# Substitutions in a minibinder against ribosomal protein S7

The binder covers a mostly helical surface of ribosomal protein S7 from Prototheca zopfii, where a stretch of nonpolar side chains is bordered by lysines, asparagines and other polar residues.

Target sequence: MEHVNQNKINLLEIQQIKNKMNPAVLTLNKFINLIMIDGKKTKAIKLFNDALTLLQKRVQLEMQNEKNKNISKSKDVLHIVFQAISNVTPCLEVRKVRRAGTTYLVPAMVSDTRGRGQGIRWIIEAARERRKNKSLSFAQCLAEELYLAANKQGKAREKRKELHNVALANRAFARYRWW

Starting binder, 75 residues: DEDDEEEDRGLRQFLKRIIRSFLREVEASAGGDDEARREVRIEIIRAMKDLFPSFSKEEIVEALNEVEQELEEEQ

Binder helix 1 runs from target T42 and I45 past L52 and L78 to I17, while helix 2 lies along the target from I14 to N29. All structures and binding effects described here are computed, not measured. Each mutant is built on and compared with the baseline, the best design so far, and its substitutions carry forward only where stated.

## 1. E7L+G10A

In helix 1, E7 only grazes target T42, and G10 grazes target N49. The mutant ranks far better and becomes the baseline. L7 rests against target T42, K43 and K46, and A10 also meets K46, which gains a salt bridge to binder E6. Leucine probably suits the lysines' hydrocarbon stems, while alanine favors a helix more than glycine does; their contributions cannot be separated.

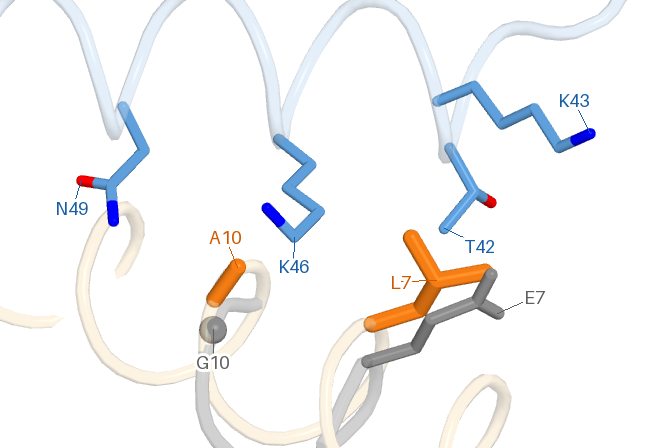
E7L+G10A, with old side chains in gray, new ones in orange, and target T42, K43, K46 and N49 in blue. Here and below, any dashes link polar atoms that lie close in one sampled model; the discussion ignores those that don't recur across predictions.

## 2. R24W+E43Y

R24 in helix 1 has marginal contact with target D76, and E43 in helix 2 lies against target K18. The pair is computed to be unfavorable. W24 finds no stable partner, whereas Y43 touches target K18 and M21 and hydrogen-bonds to N22. These gains may not offset removing two charges that sit near opposite charges on the target.

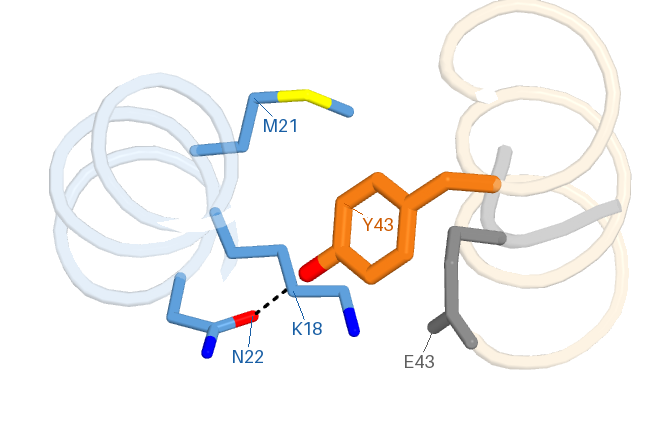
E43Y beside target K18, M21 and N22.

## 3. A10G+F22L

Binder A10 touches target K46, and F22, further along helix 1, covers target M21, A24 and V25. This mutant is a far poorer predicted binder. G10 only brushes target N49, and L22 keeps just target M21. Both a more flexible helix and thinner coverage of the nonpolar patch could contribute.

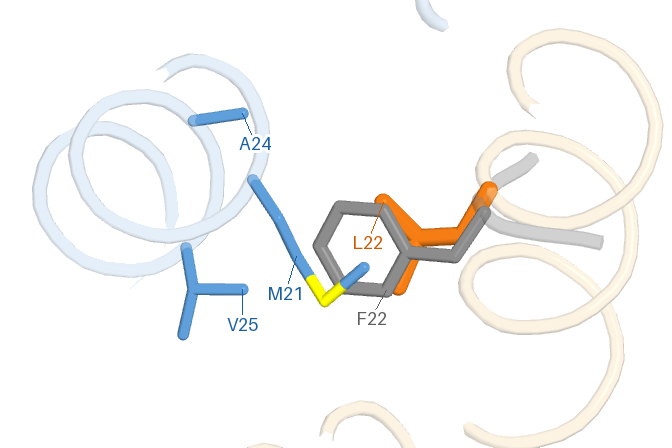
F22L with target M21, A24 and V25.

## 4. R17S+M48V

R17 in helix 1 hydrogen-bonds to target N49 and T53 and leans on L52; M48 in helix 2 scarcely reaches target V25. The result ranks far lower. No reliable bound arrangement emerges, so new contacts cannot be assigned. Serine is probably too short to replace arginine's hydrogen bonds, though M48V may also matter.

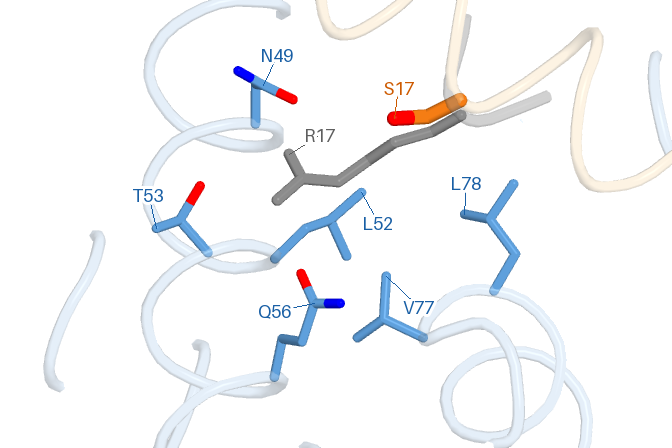
R17S laid onto the baseline pose, near target N49, L52 and T53.

## 5. L7Y+V40L

Binder L7 sits against target T42, K43 and K46, and V40 in helix 2 touches target I14. Together the substitutions rank worse. Y7 keeps the same partners and L40 adds target I17, so the contacts do not explain the decline.

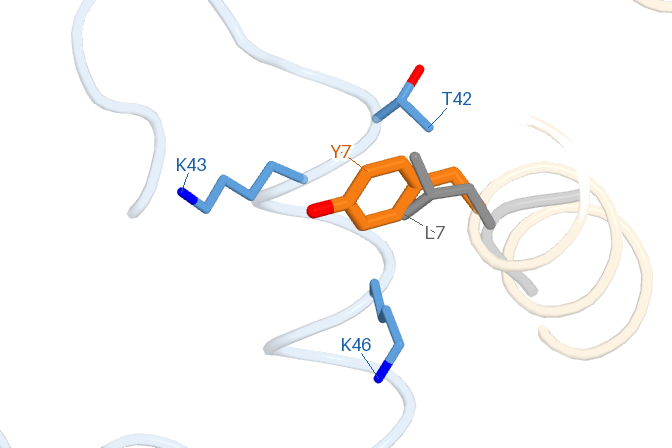
L7Y among target T42, K43 and K46.

## 6. E39V+I45V

In helix 2, E39 forms a salt bridge with target K18, while binder I45 has no lasting target contact. The ranking is essentially unchanged. V39 meets target I14 instead, and V45 stays off the interface. The salt bridge seems dispensable, or the new nonpolar contact compensates for it.

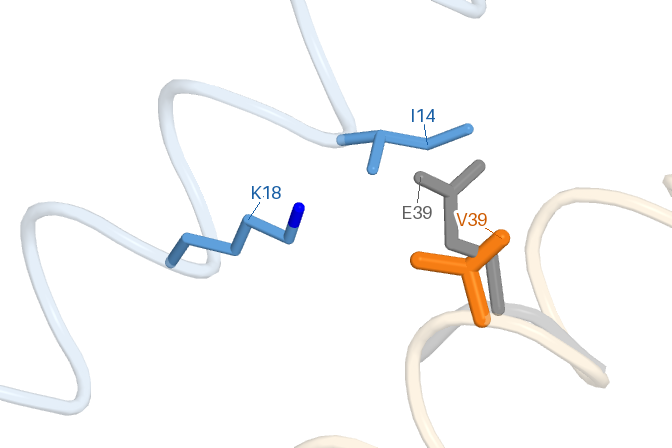
E39V near target I14 and K18.

## 7. F14A+E39V

F14 in helix 1 nestles among target I32, I45, F48, N49 and L52, and binder E39 pairs with target K18. The mutant ranks about level with the baseline. A14 retains only target N49, and V39 touches target I14. Elsewhere, binder S21, S29 and A47 gain contacts with target L78, K20 and V25, respectively. These may compensate, but the ring evidently matters less to the prediction than its packing suggests.

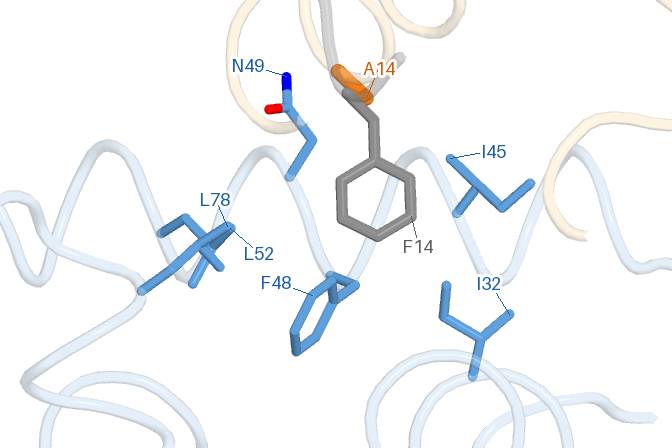
F14A facing target I32, I45, F48, N49 and L52.

## 8. F14M+A47R

Binder F14 occupies the patch around target F48, while A47 in helix 2 just reaches target V25. The combination ranks lower. M14 keeps the ring's partners except target I32, and R47 contacts target V25 and hydrogen-bonds to N22. Since alanine is tolerated at position 14, the bulk or charge of R47 is a plausible cause, although it is not tested alone.

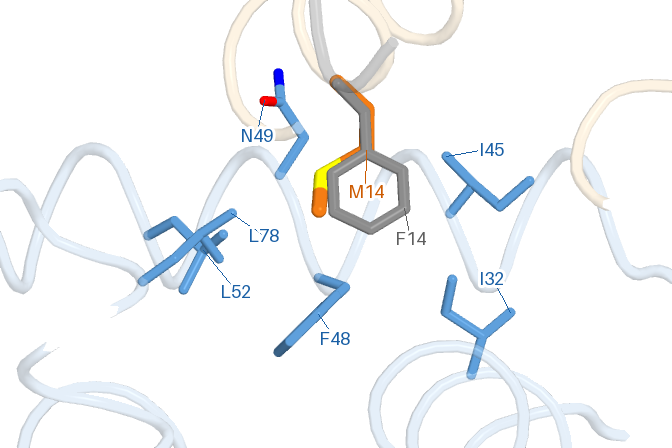
F14M with target I32, I45, F48, N49 and L52.

## 9. R20I+E39S

R20 in helix 1 has no regular target partner, and binder E39 makes its salt bridge to target K18. Predicted binding stays about the same. I20 remains out of contact, and S39 hydrogen-bonds to target K18. Position 39 again appears not to need a negative charge.

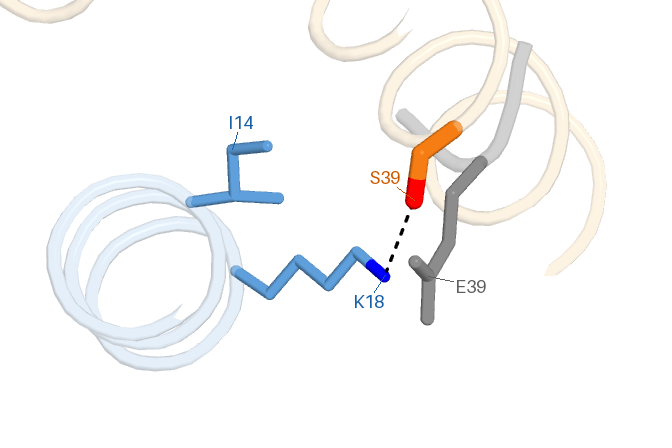
E39S beside target I14 and K18.

## 10. F14W+E43V

Binder F14 contacts target I32, F48 and their neighbors, and binder E43 rests on target K18. The change is computed to be strongly unfavorable, and the binder cannot be placed with confidence. Tryptophan may be too large for the patch, or valine, a poor helix former with no charge to complement the lysine, may not suit position 43.

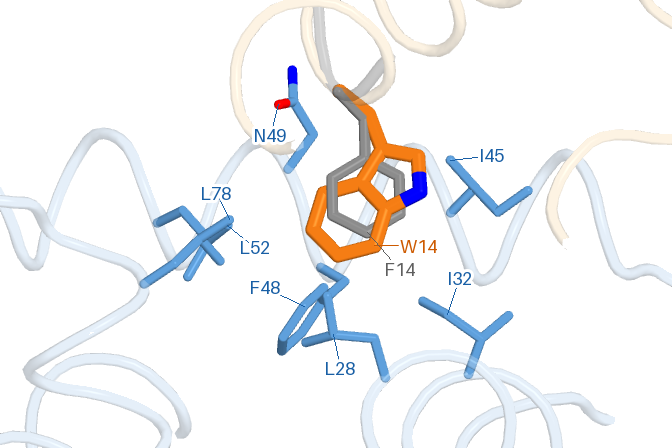
F14W amid target L28, I32, I45, F48 and L52.

## 11. L11A+V40I

L11 in helix 1 touches target I45, and V40 in helix 2 touches target I14. This is a better predicted binder, and both substitutions enter the baseline. I40 spans target I14 and I17. A11 hardly reaches target I45, which binder F52 now contacts, perhaps because the smaller residue leaves room. L40 also reaches target I17 in mutant 5, so that contact does not guarantee a gain.

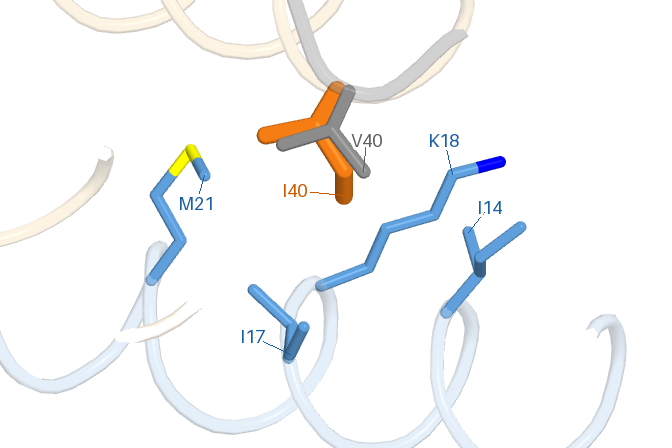
V40I with target I14, I17, K18 and M21.

## 12. R17D+R24H

Binder R17 now hydrogen-bonds to target N49, T53 and Q56 and lies against L52, while binder R24 skims target K75. The mutant ranks far worse and yields no trustworthy pose. Aspartate lacks arginine's reach and hydrogen-bond donors, which probably matters, although the effect of R24H is unresolved.

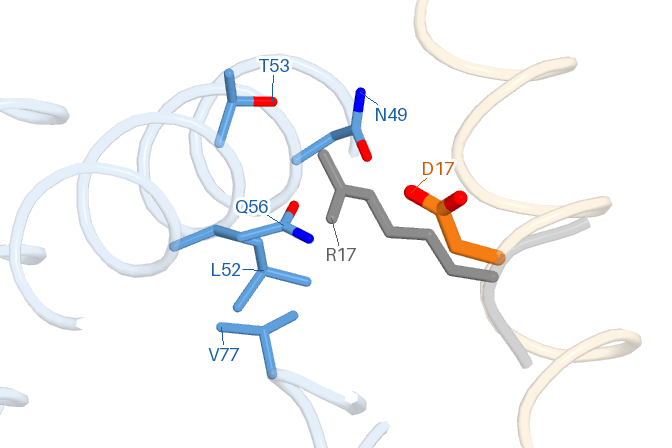
R17D laid onto the baseline pose, near target N49, L52, T53 and Q56.

## 13. S29Y+A47W

S29 in helix 1 contacts target I17, and A47 in helix 2 contacts target M21. With both replaced, the design ranks far lower. Y29 has no consistent partner, while W47 meets target K18 and M21 and hydrogen-bonds to N22. The binder shifts, and its F14 loses target F48 and N49. Large rings at these small positions may prevent the helices from seating as before.

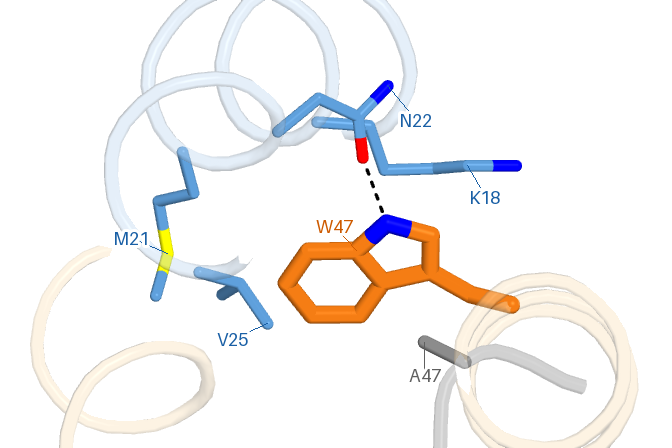
A47W near target K18, M21, N22 and V25.

## 14. R17Y+E25L

In helix 1, R17 hydrogen-bonds to target N49, T53 and Q56, and E25 forms a salt bridge with target K20. A much poorer predicted binder results. Y17 keeps the bonds to target T53 and Q56 but not N49, and L25 lies against target I17 and K20 with no charge pairing. Tyrosine may be an incomplete stand-in for arginine, though either substitution could be responsible.

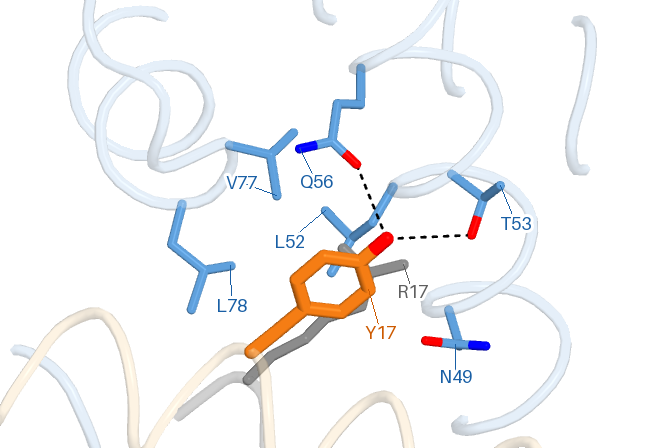
R17Y with target N49, L52, T53, Q56 and V77.

## 15. A10T+A30N

Binder A10 rests on target K46, and A30, late in helix 1, lightly touches target E13. The pair is computed to be highly unfavorable. N30 remains peripheral. T10 adds contact with target N49, while binder Q13 loses its packing there and binder R17 loses its bond to target Q56. Branched threonine may crowd this polar cluster or weaken the helix.

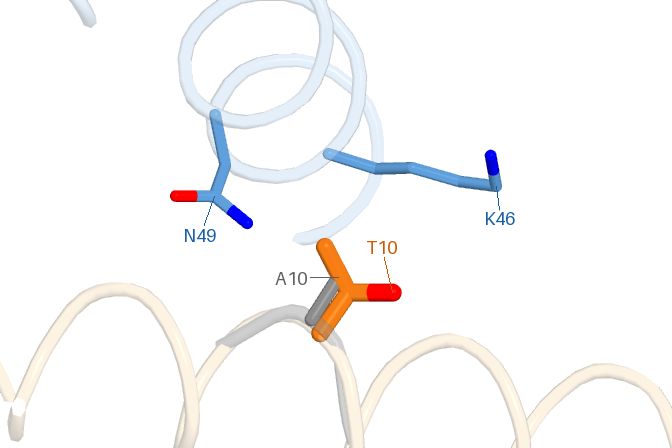
A10T next to target K46 and N49.

## 16. A11L+E25T

Binder A11 is barely within reach of target I45, and binder E25 pairs with target K20. This mutant ranks below the baseline. L11 regains target I45 as binder F52 loses it, and T25 makes no persistent contact. The exchange mirrors mutant 11 and fits a preference for a small residue at position 11, but E25T may share the cost.

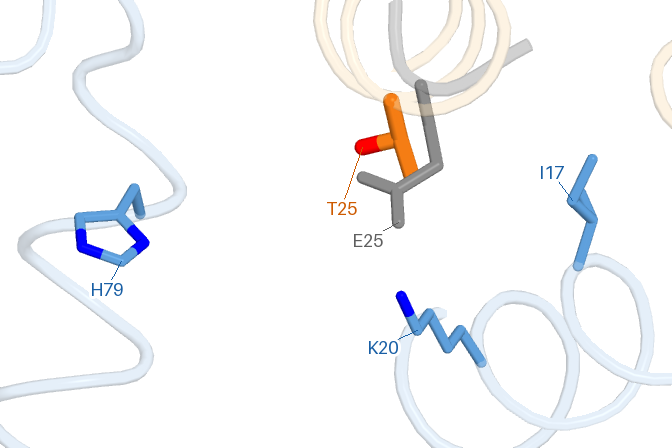
E25T near target I17, K20 and H79.

## 17. S21F+S54M

S21 in helix 1 hydrogen-bonds to target D76, while S54, in a binder loop, has no settled target contact. The mutant ranks higher and is carried forward as the baseline. F21 lies against target D76, L78, H79 and F82, and M54 reaches target I45. Added nonpolar burial at either site probably outweighs losing the serine's hydrogen bond and the salt bridge from binder E25 to target K20.

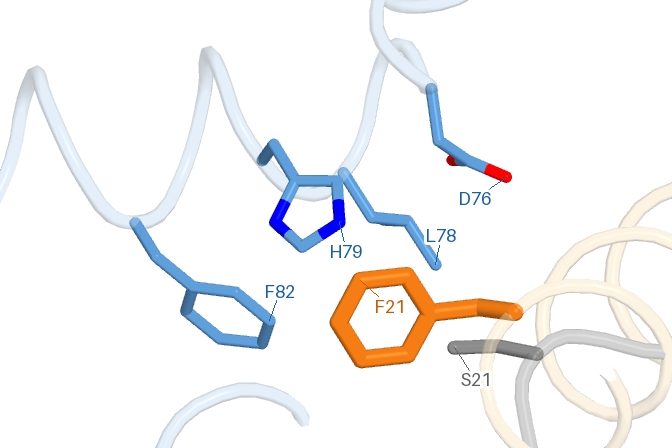
S21F with target D76, L78, H79 and F82.

## 18. F14H+F21L

Binder F14 touches target I32, I45, F48, N49 and L52, and binder F21 covers target D76, L78, H79 and F82. The substitutions rank far worse. H14 loses target I32 and L52, and L21 loses target D76. Burying polar histidine may cost more than leaving space with alanine, and leucine may fit its patch less well than a flat ring.

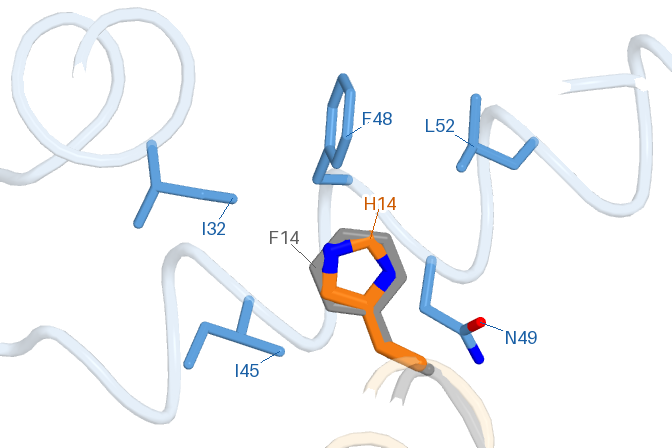
F14H among target I32, I45, F48, N49 and L52.

## The resulting design

The best design is mutant 17, which carries E7L+G10A+L11A+S21F+V40I+S54M. It ranks far better than the start, and its interface is predicted with confidence.

Final binder: DEDDEELDRAARQFLKRIIRFFLREVEASAGGDDEARREIRIEIIRAMKDLFPMFSKEEIVEALNEVEQELEEEQ

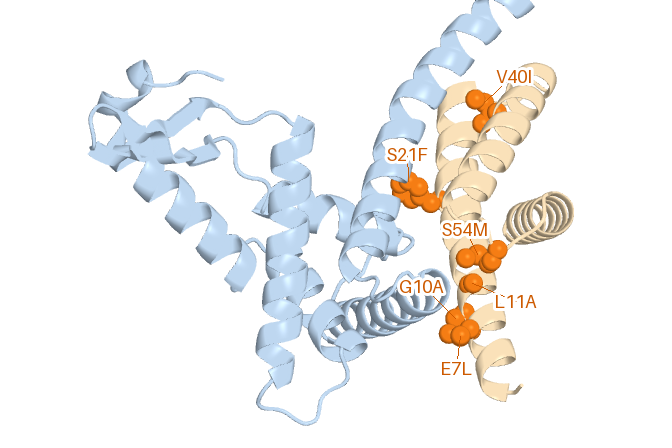
The final complex, with the target in pale blue, the binder in pale orange and side chains that differ from the start as orange spheres.

## What the predictions favor

Because substitutions come in pairs, preferences at single positions are inferences. On binder helix 1, the predictions favor leucine at 7 against the target's lysine stems, alanine at 10 and 11, and arginine at 17 to hydrogen-bond with target N49, T53 and Q56. They favor phenylalanine at 21, over target L78, H79 and F82, and at 22, over target M21, A24 and V25. Binder F14 packs broadly, yet alanine is tolerated there.

Beyond helix 1, the favored design has isoleucine at 40 against target I14 and I17, glutamate at 43 beside target K18, alanine at 47, and methionine at 54 against target I45. Binder position 39 accepts glutamate, valine or serine.

The changes to avoid are those found in poorer predicted binders, chiefly replacing binder R17 or E43, reducing F21 or F22 to leucine, and placing glycine or threonine at 10, tryptophan or histidine at 14, or bulky side chains at 29 and 47.